Target, a DUF7674 family protein from Kitasatospora (possibly a single domain of it): MSRPDWVERLFSVDPILGEDDADLGITLLLARIGTNFSSNIHSIPRESQREILGIAEEVLESGDEEEKAAIATGFLEEILKAWDEGFDLKSLWEFVGPRSRSFCLDWNEFSGVASPEWMHQGQ

Starting nanobody (VHH): QVQLQESGGGLVQAGGSLRLSCAKSGRTDDIVKDGWFRQAPGKEREFVAAIRNLGGSTNYADSVKGRFTILRDKGMNTAYLQMNSLEPEDTAVYYCAAARFDSSGYRLIYFWGQGTQVTVSS

The predicted pose of the binder on its target:
């Protein structure tokens, strides 16, 4: 099954995000991208951080139902898991688009995680 | 769209165990997360546990970590809350919850069961 173009765009931003794995469904592949992104954030230039998060926002805006679910519950949710474990999401929040921000707040509420004030601010 | 029905509540002695069940019916194929919440008399509803349907990762309130376990069946039509080492402070009405995305694809809609009473006597 071929991947949507935006998945290939994600991998092309920085090789540290990894490579496609045909044995994974798209949501689990995006979770792995989220893990590689958060775990290696200091090796990713700020411009690339903005681009990666911008692609996620584009998918939430323009993707079909399956693509939106995959980027949200794979990539964004994995970043939130990393944040719970100490990842510095605050420093990137300016790159997180409005739809991505809304998902983060909703997921924290359902998961019982308090959203700090800086997650409510911006843009 | 989706209906949730809790069962398994009751009266139990401190130190005891109960297992709550949450049967889901209706449109269940796009549920992304299952959870349990509780409400004690005179208090606000509080989070207990959640499980991500894809990948199966879990999250727990600090007050129940190590004592409670959220589980689901293979078809993900039933979620469970295994409650061990129960304390009087766990006395509450327990609600199961499920979440799916709304038509925008990134906002969550929550569905709630009717609740089941758990009473822990000292």
């Amino acid at each position: 099954m071929s991947r949507p173009d935006w998945v290939e765009r994600l991998f092309s931003v920085d090789p540290i995000l990894g490579e496609d794995d045909a044995d994974l469904g798209i949501t689990l592949l995006l979770a792995r991208i989220g893990t590689n992104f958060s775990s290696n954030i200091h090796s990713i230039p700020r411009e690339s951080q903005r681009e990666i998060l911008g692609i996620a926002e584009e998918v939430l805006e323009s993707g079909d139902e399956e693509e939106k679910a995959a980027i949200a519950t794979g990539f964004l949710e994995e970043i939130l898991k990393a944040w719970d474990e100490g990842f510095d999401l605050k420093s990137l929040w300016e790159f997180v688009g409005p739809r991505s921000r809304s998902f983060c707040l909703d997921w924290n509420e359902f998961s019982g995680v308090a959203s700090p004030e800086w997650m409510h601010q911006g843009q | 769209q989706v209906q949730l029905q809790e069962s398994g509540g009751g009266l139990v002695q401190a130190g005891g165990s109960l297992r709550l069940s949450c049967a889901k019916s209706g449109r269940t194929d796009d549920i992304v997360k299952d959870g349990w919440f509780r409400q004690a008399p005179g208090k606000e509803r509080e989070f207990v546990a959640a499980i991500r349907n894809l990948g199966g990762s879990t999250n727990y309130a600090d007050s129940v970590k190590g004592r409670f376990t959220i589980l689901r069946d293979k078809g993900m039509n039933t979620a469970y809350l295994q409650m061990n080492s129960l304390e009087p402070e766990d006395t509450a009405v327990y609600y199961c919850a499920a979440a799916r995305f709304d038509s925008s694809g990134y906002r969550l809609i929550y569905f709630w069961g009717q609740g089941t009473q758990v009473t822990v006597s000292s």

The site on the target was mostly helical. It mixed nonpolar residues (L28, L60, F103, W107, F110) with charged ones (E65, K68, E77, K81, D84, R99, D106, E109) and ran past S111 into a loop at G112 and V113. Numbering is sequential along each chain and follows no antibody scheme. All structures and binding verdicts were computed, and none was checked by experiment.

Each mutant was made from, and compared with, the best design so far, called the reference. The first reference was the starting nanobody, which could not be placed on the target with confidence.

## Mutant 1: K33Q+N59Y

Outcome for K33Q+N59Y: binder predicted to be far tighter than the reference. A credible complex appeared, with Q33 in CDR1 lying against target W107 and F110 and hydrogen bonding to target S111. Y59 in CDR2 also rested on that serine. Neutral glutamine may suit the aromatic patch better than lysine, whose charge is costly to bury, but the swaps were not separated. Both were carried forward.

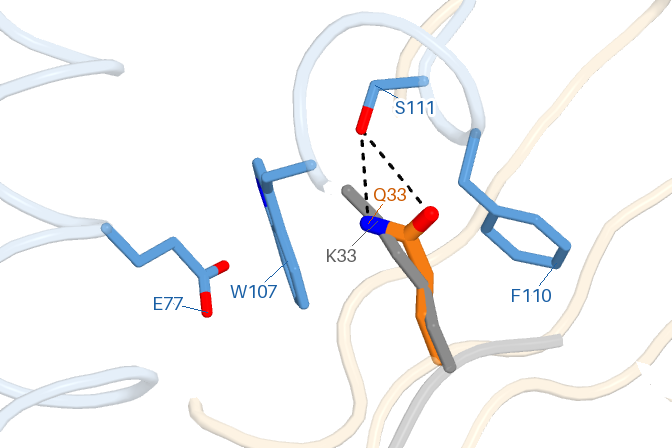
K33Q beside target E77, W107, F110 and S111, with the old side chain gray, the new one orange and target residues blue. Only one of the repeated predictions is pictured each time, with dashes for its possible hydrogen bonds; some don't hold up in repeat predictions, and the text doesn't count them.

## Mutant 2: S104N+L108F

Scored the S104N+L108F mutant; predicted verdict strongly detrimental. In the reference CDR3, the backbone of S104 hydrogen bonded to target K68, while L108 sat against target D106 and W107 and made a backbone hydrogen bond to that aspartate. The mutant had no reliable placement. Either swap could have been responsible, and neither was kept.

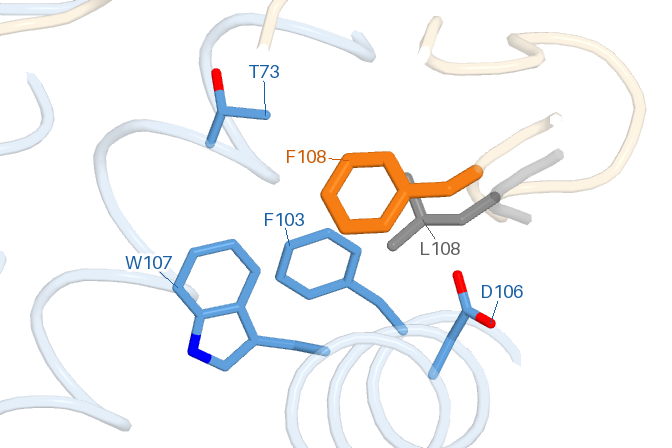
L108F with target T73, F103, D106 and W107.

## Mutant 3: Y106P

Logged Y106P. Predicted affinity for the target: improved. This CDR3 tyrosine had touched target L60, R99 and S102, and proline retained L60 and R99. Nearby, the backbone hydrogen bond to target K68 passed from binder S104 to S103. Binder S103 also reached target E65, binder F101 reached target K68, and binder R107 left target S102. Proline restricts the backbone, so it may have favored a loop shape that fitted better. This became the reference.

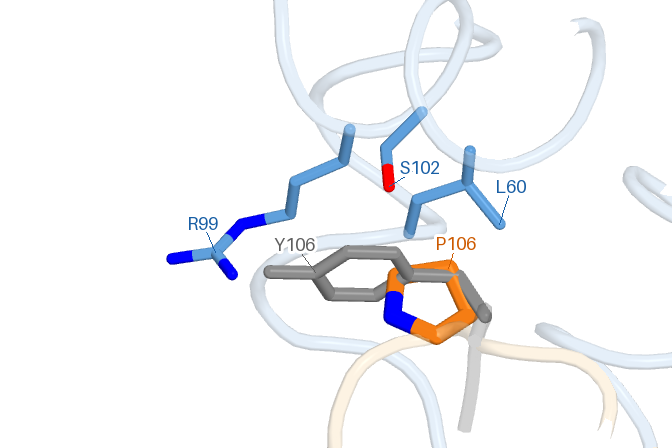
Y106P with target L60, R99 and S102.

## Mutant 4: L108F

Under L108F, modelled binding to the target was far worse. Leucine had nestled among target F103, D106 and W107, keeping its backbone hydrogen bond to D106. Phenylalanine alone was enough to leave the complex uncertain. A broad, rigid ring probably did not fit the space that the branched leucine filled, although both are hydrophobic. Leucine stayed.

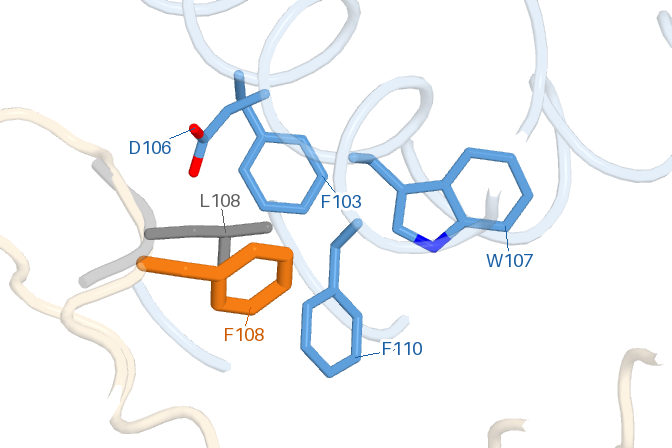
L108F with target F103, D106, W107 and F110.

## Mutant 5: Q33Y

Outcome for Q33Y: binder predicted to be looser than the reference. Tyrosine stayed against target W107 and F110, extended to target T73 and E77, and exchanged the hydrogen bond to target S111 for one to E77. Binder Y59 likewise left target S111 for E77 and W107. Binder R52 lost target W107, while binder Y110 gained target E109. The larger ring seemed to disturb its neighbors more than the new contacts repaid. Glutamine stayed.

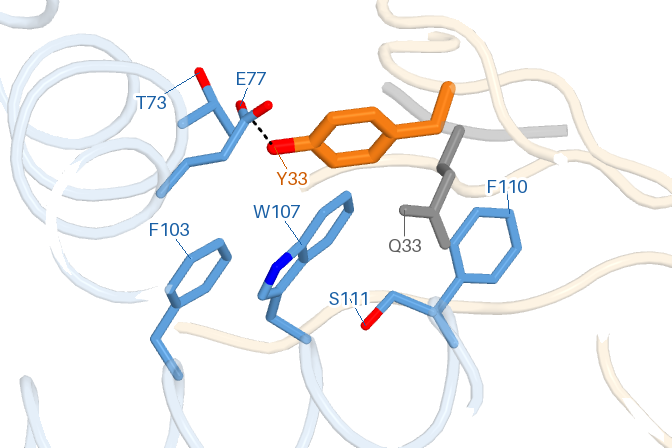
Q33Y with target T73, E77, F103, W107, F110 and S111.

## Mutant 6: Q33D+P106F+L108P+Y110W

Scored the Q33D+P106F+L108P+Y110W mutant; predicted verdict strongly detrimental. No trustworthy complex remained. Q33D put a charge where glutamine had met target W107 and F110, and P106F removed the proline beside target L60. L108P took away a backbone NH at the position bonded to target D106, and Y110W enlarged a ring that had touched target F110. Any of these could have hurt, and all were dropped.

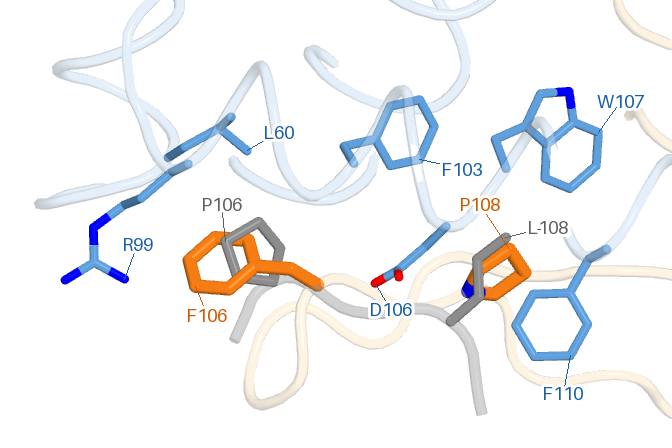
P106F and L108P with target L60, R99, F103, D106, W107 and F110.

## Mutant 7: Y110F

Logged Y110F. Predicted affinity for the target: improved. The CDR3 tyrosine had leaned on target F110 and hydrogen bonded to the backbone of target D106. Phenylalanine gave up that bond but lay against both target E109 and F110, and binder A50 also reached target F110. A buried hydroxyl has to repay the cost of leaving water, and here closer nonpolar packing was apparently worth more. The swap joined the reference.

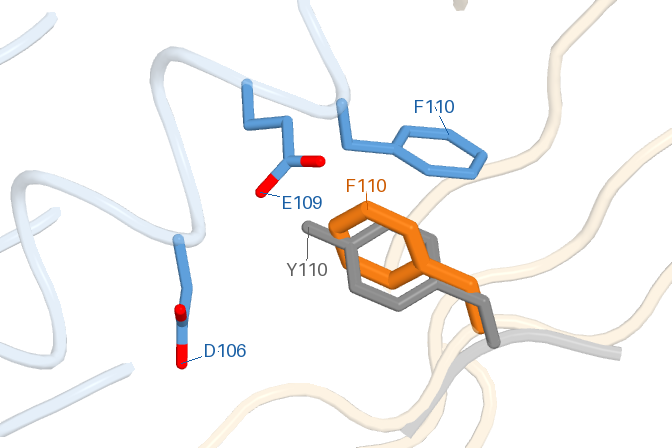
Binder Y110F with target D106, E109 and F110.

## Mutant 8: Y59M+F101W+G105R+R107G

Under Y59M+F101W+G105R+R107G, computed binding was far worse. Y59 had rested on target S111 and V113, whereas methionine only grazed them and target D84. W101 kept the phenylalanine's contacts with target K68, A69, A72, T73 and F103 and added L60. G105 had brushed target R99, but arginine there found no lasting partner. R107G removed a salt bridge to target D106. That loss was a plausible cost, though it was not tested alone. The reference stood.

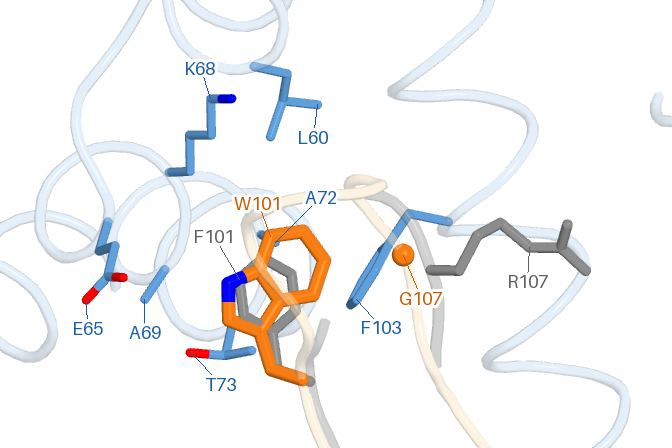
F101W and R107G with target L60, E65, K68, A69, A72, T73 and F103.

## Mutant 9: N53R

Outcome for N53R: binder predicted to be on par with the reference. Neither asparagine nor arginine at this CDR2 position held a consistent contact with the target, which probably explains why the added length and charge mattered so little. The swap was not kept.

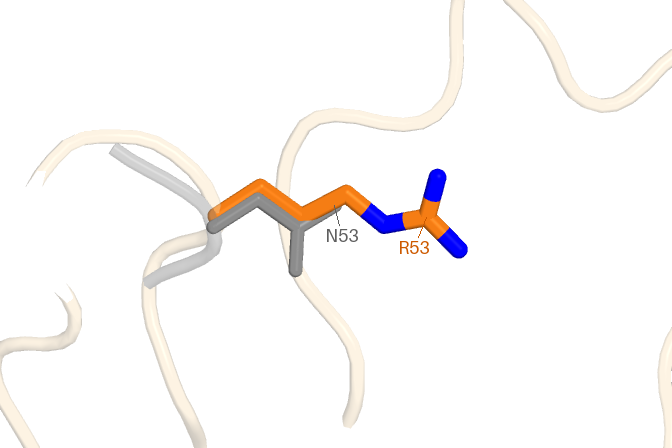
N53R, with no target residue near enough to draw.

## Mutant 10: Y59D

Scored the Y59D mutant; predicted verdict strongly detrimental. The tyrosine's packing against target S111 and V113 vanished, and aspartate offered nothing in its place. Binder R52 also ended up near the like charge of target K81. Both changes may have contributed, as may a new negative charge in the neighborhood of target D84. Y59D was discarded.

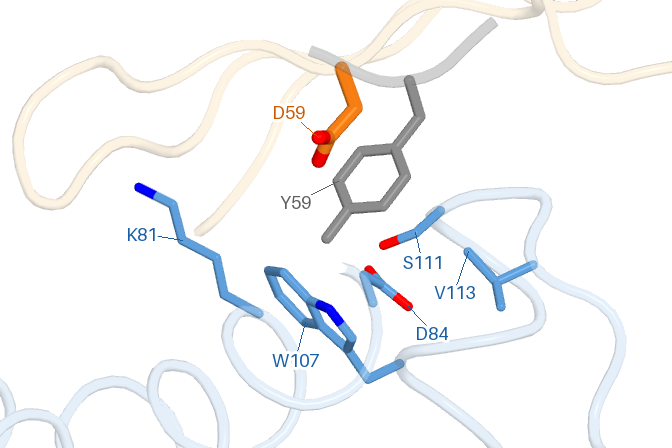
Y59D with target K81, D84, W107, S111 and V113.

## Mutant 11: P106V

Logged P106V. Predicted affinity for the target: sharply worsened. Proline had sat against target L60 and R99, and with valine the nanobody could no longer be placed reliably. Valine is similarly small and nonpolar, so the result suggested that proline's ring and its hold on the backbone were what mattered. Proline stayed.

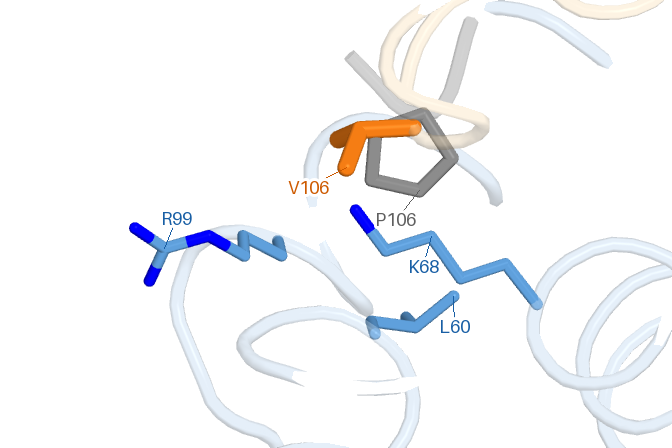
P106V with target L60, K68 and R99.

## Mutant 12: S103A

Under S103A, modelled binding was essentially unaffected. Alanine reproduced the serine's packing against target E65 and K68 and its hydrogen bond to K68. That bond used the binder's backbone, so the hydroxyl appeared dispensable. A like-charge approach between binder D30 and target E65 also disappeared, without clear benefit. The reference kept serine.

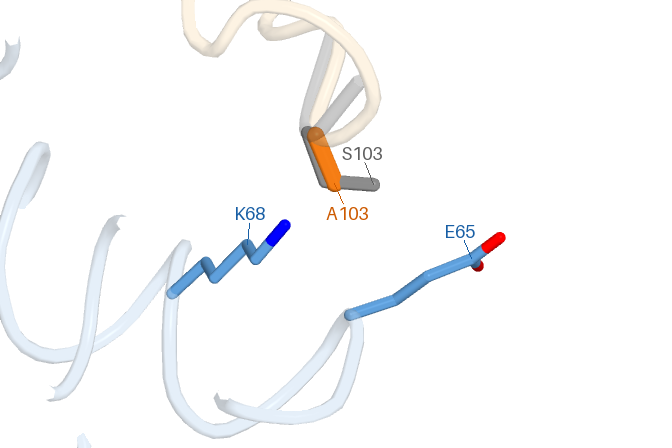
S103A with target E65 and K68.

## Mutant 13: D30N+I31V+L54F+Y59N

Outcome for D30N+I31V+L54F+Y59N: binder predicted to be tighter than the reference. In CDR1, D30N removed a negative charge near target E65 and left a faint contact with target A69, while position 31 had no regular partner before or after. In CDR2, F54 kept the leucine's contact with target L28 and added A31. Y59N restored the starting asparagine, trading packing against target S111 and V113 for a hydrogen bond to the S111 backbone.

Binder V32, A50 and F110 gained contacts with target W107, S111 and D106, respectively. Binder Q33 lost its hydrogen bond to target S111, and binder F47 left target F110. No single swap could be credited, but position 59 evidently did not require a ring in this setting. All four were carried forward.

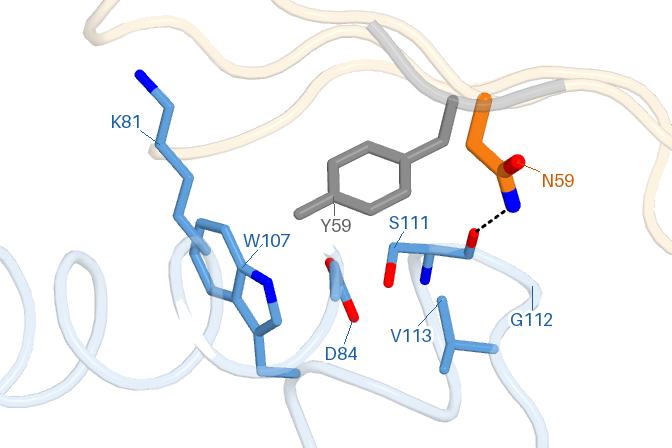
Y59N with target K81, D84, W107, S111, G112 and V113.

## Mutant 14: S103A+I109K

Scored the S103A+I109K mutant; predicted verdict inconsequential. Alanine again preserved the contacts with target E65 and K68, including the backbone hydrogen bond. Binder position 109 did not steadily engage the target as isoleucine or lysine, so the new charge presumably stayed in solvent. Neither swap was kept.

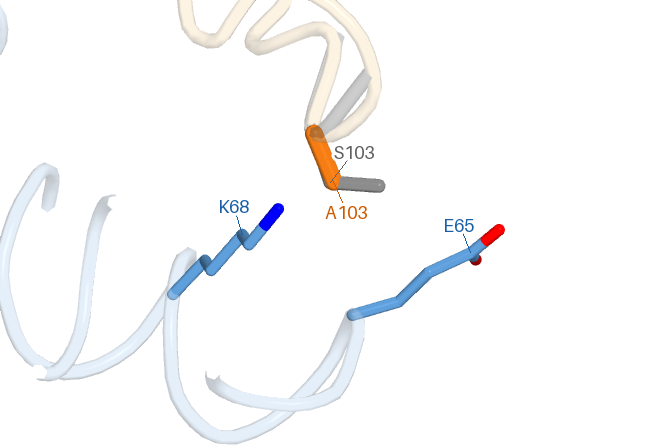
S103A beside target E65 and K68.

## Mutant 15: P106D

Logged P106D. Predicted affinity for the target: sharply worsened. Proline had been touching target L60 and R99. Aspartate could in principle pair with that arginine, yet no convincing complex formed. As with valine, losing the backbone restraint was a likely cause, perhaps compounded by a charge beside target L60. The reference was unchanged.

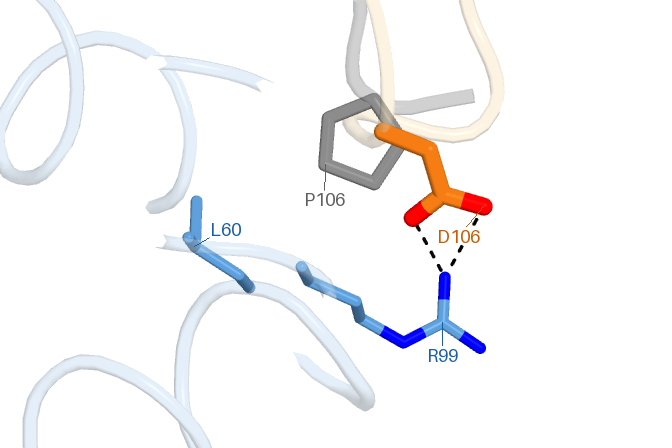
P106D with target L60 and R99.

## Mutant 16: A97V+L108H

Under A97V+L108H, computed binding was far worse. Binder A97 had touched target F110, and L108 had filled the space by target F103, D106 and W107. The mutant lacked a dependable binding mode. Valine may have crowded the target's ring, and histidine may have fitted as poorly as phenylalanine had at 108, but their shares could not be separated. Both were dropped.

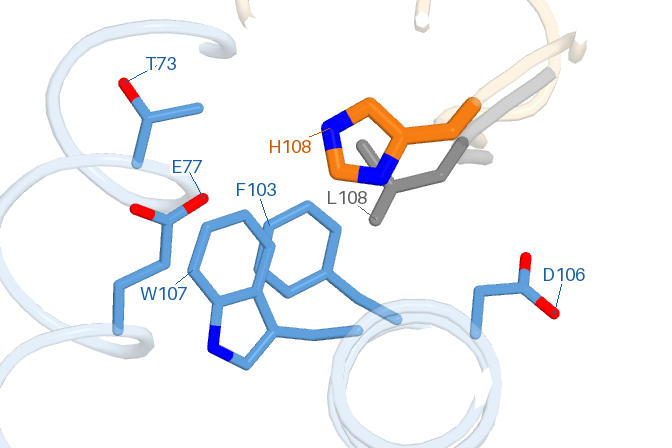
L108H with target T73, E77, F103, D106 and W107.

## Mutant 17: Q33Y+D34G+R52W+S103R

Outcome for Q33Y+D34G+R52W+S103R: binder predicted to be far looser than the reference. The nanobody shifted on the target. Position 33 left target W107 and F110 for L28, and position 34 lost its light touch on target F110. R52 had lain against target K81 and W107 and formed a salt bridge with D84, whereas tryptophan met target T27, T73 and E77. R103 lost the serine's contacts with target E65 and K68 and only skimmed E85. Added bulk may have forced the move, though no one swap could be blamed. None was kept.

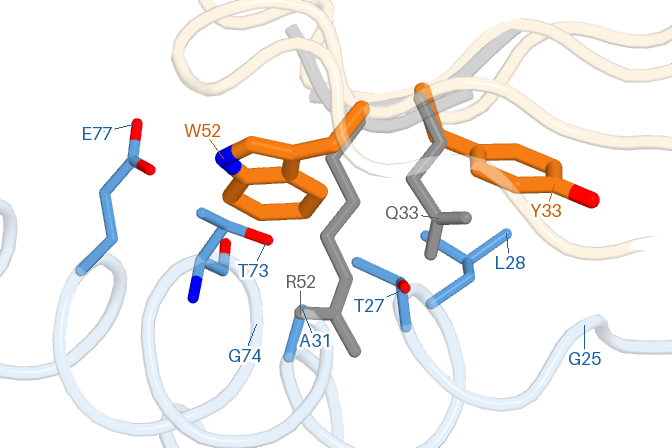
R52W and Q33Y, with the old binder laid onto the new pose, beside target G25, T27, L28, A31, T73, G74 and E77.

## Final design

The best design was mutant 13, predicted to bind far better than the start. It carried D30N+I31V+K33Q+L54F+Y106P+Y110F, with position 59 back at asparagine.

Final sequence: QVQLQESGGGLVQAGGSLRLSCAKSGRTDNVVQDGWFRQAPGKEREFVAAIRNFGGSTNYADSVKGRFTILRDKGMNTAYLQMNSLEPEDTAVYYCAAARFDSSGPRLIFFWGQGTQVTVSS

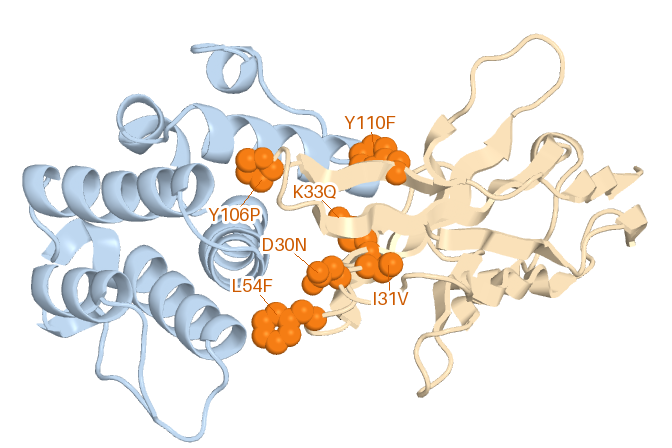
The whole final complex, with the target pale blue, the binder pale orange and side chains that differ from the start as orange spheres.

## What the target wants

The predictions favored close, uncharged packing around target F103, W107 and F110. In the confidently modelled final complex, this came largely from binder V32, Q33, A50, A97, A99, F101, L108 and F110, helped by framework F37. Single swaps supported glutamine over tyrosine at 33, leucine over phenylalanine at 108, and phenylalanine over tyrosine at 110. Beside target L60 and R99, proline at binder 106 outperformed tyrosine, valine and aspartate.

Around that core, the favored design paired binder R52 with target D84 and binder R107 with target D106, and laid binder F54 against target L28 and A31, although none of these positions was tested alone. Binder 59 could meet target S111 as tyrosine or asparagine. Binder 103 held target K68 through its backbone and accepted serine or alanine, while positive charges at 53 and 109 made little difference.

The predictions argued against replacing binder P106, putting aromatic rings at 33 or 108, and placing aspartate at 59. In the core, they favored side chains that fitted the available space over larger ones that reached further.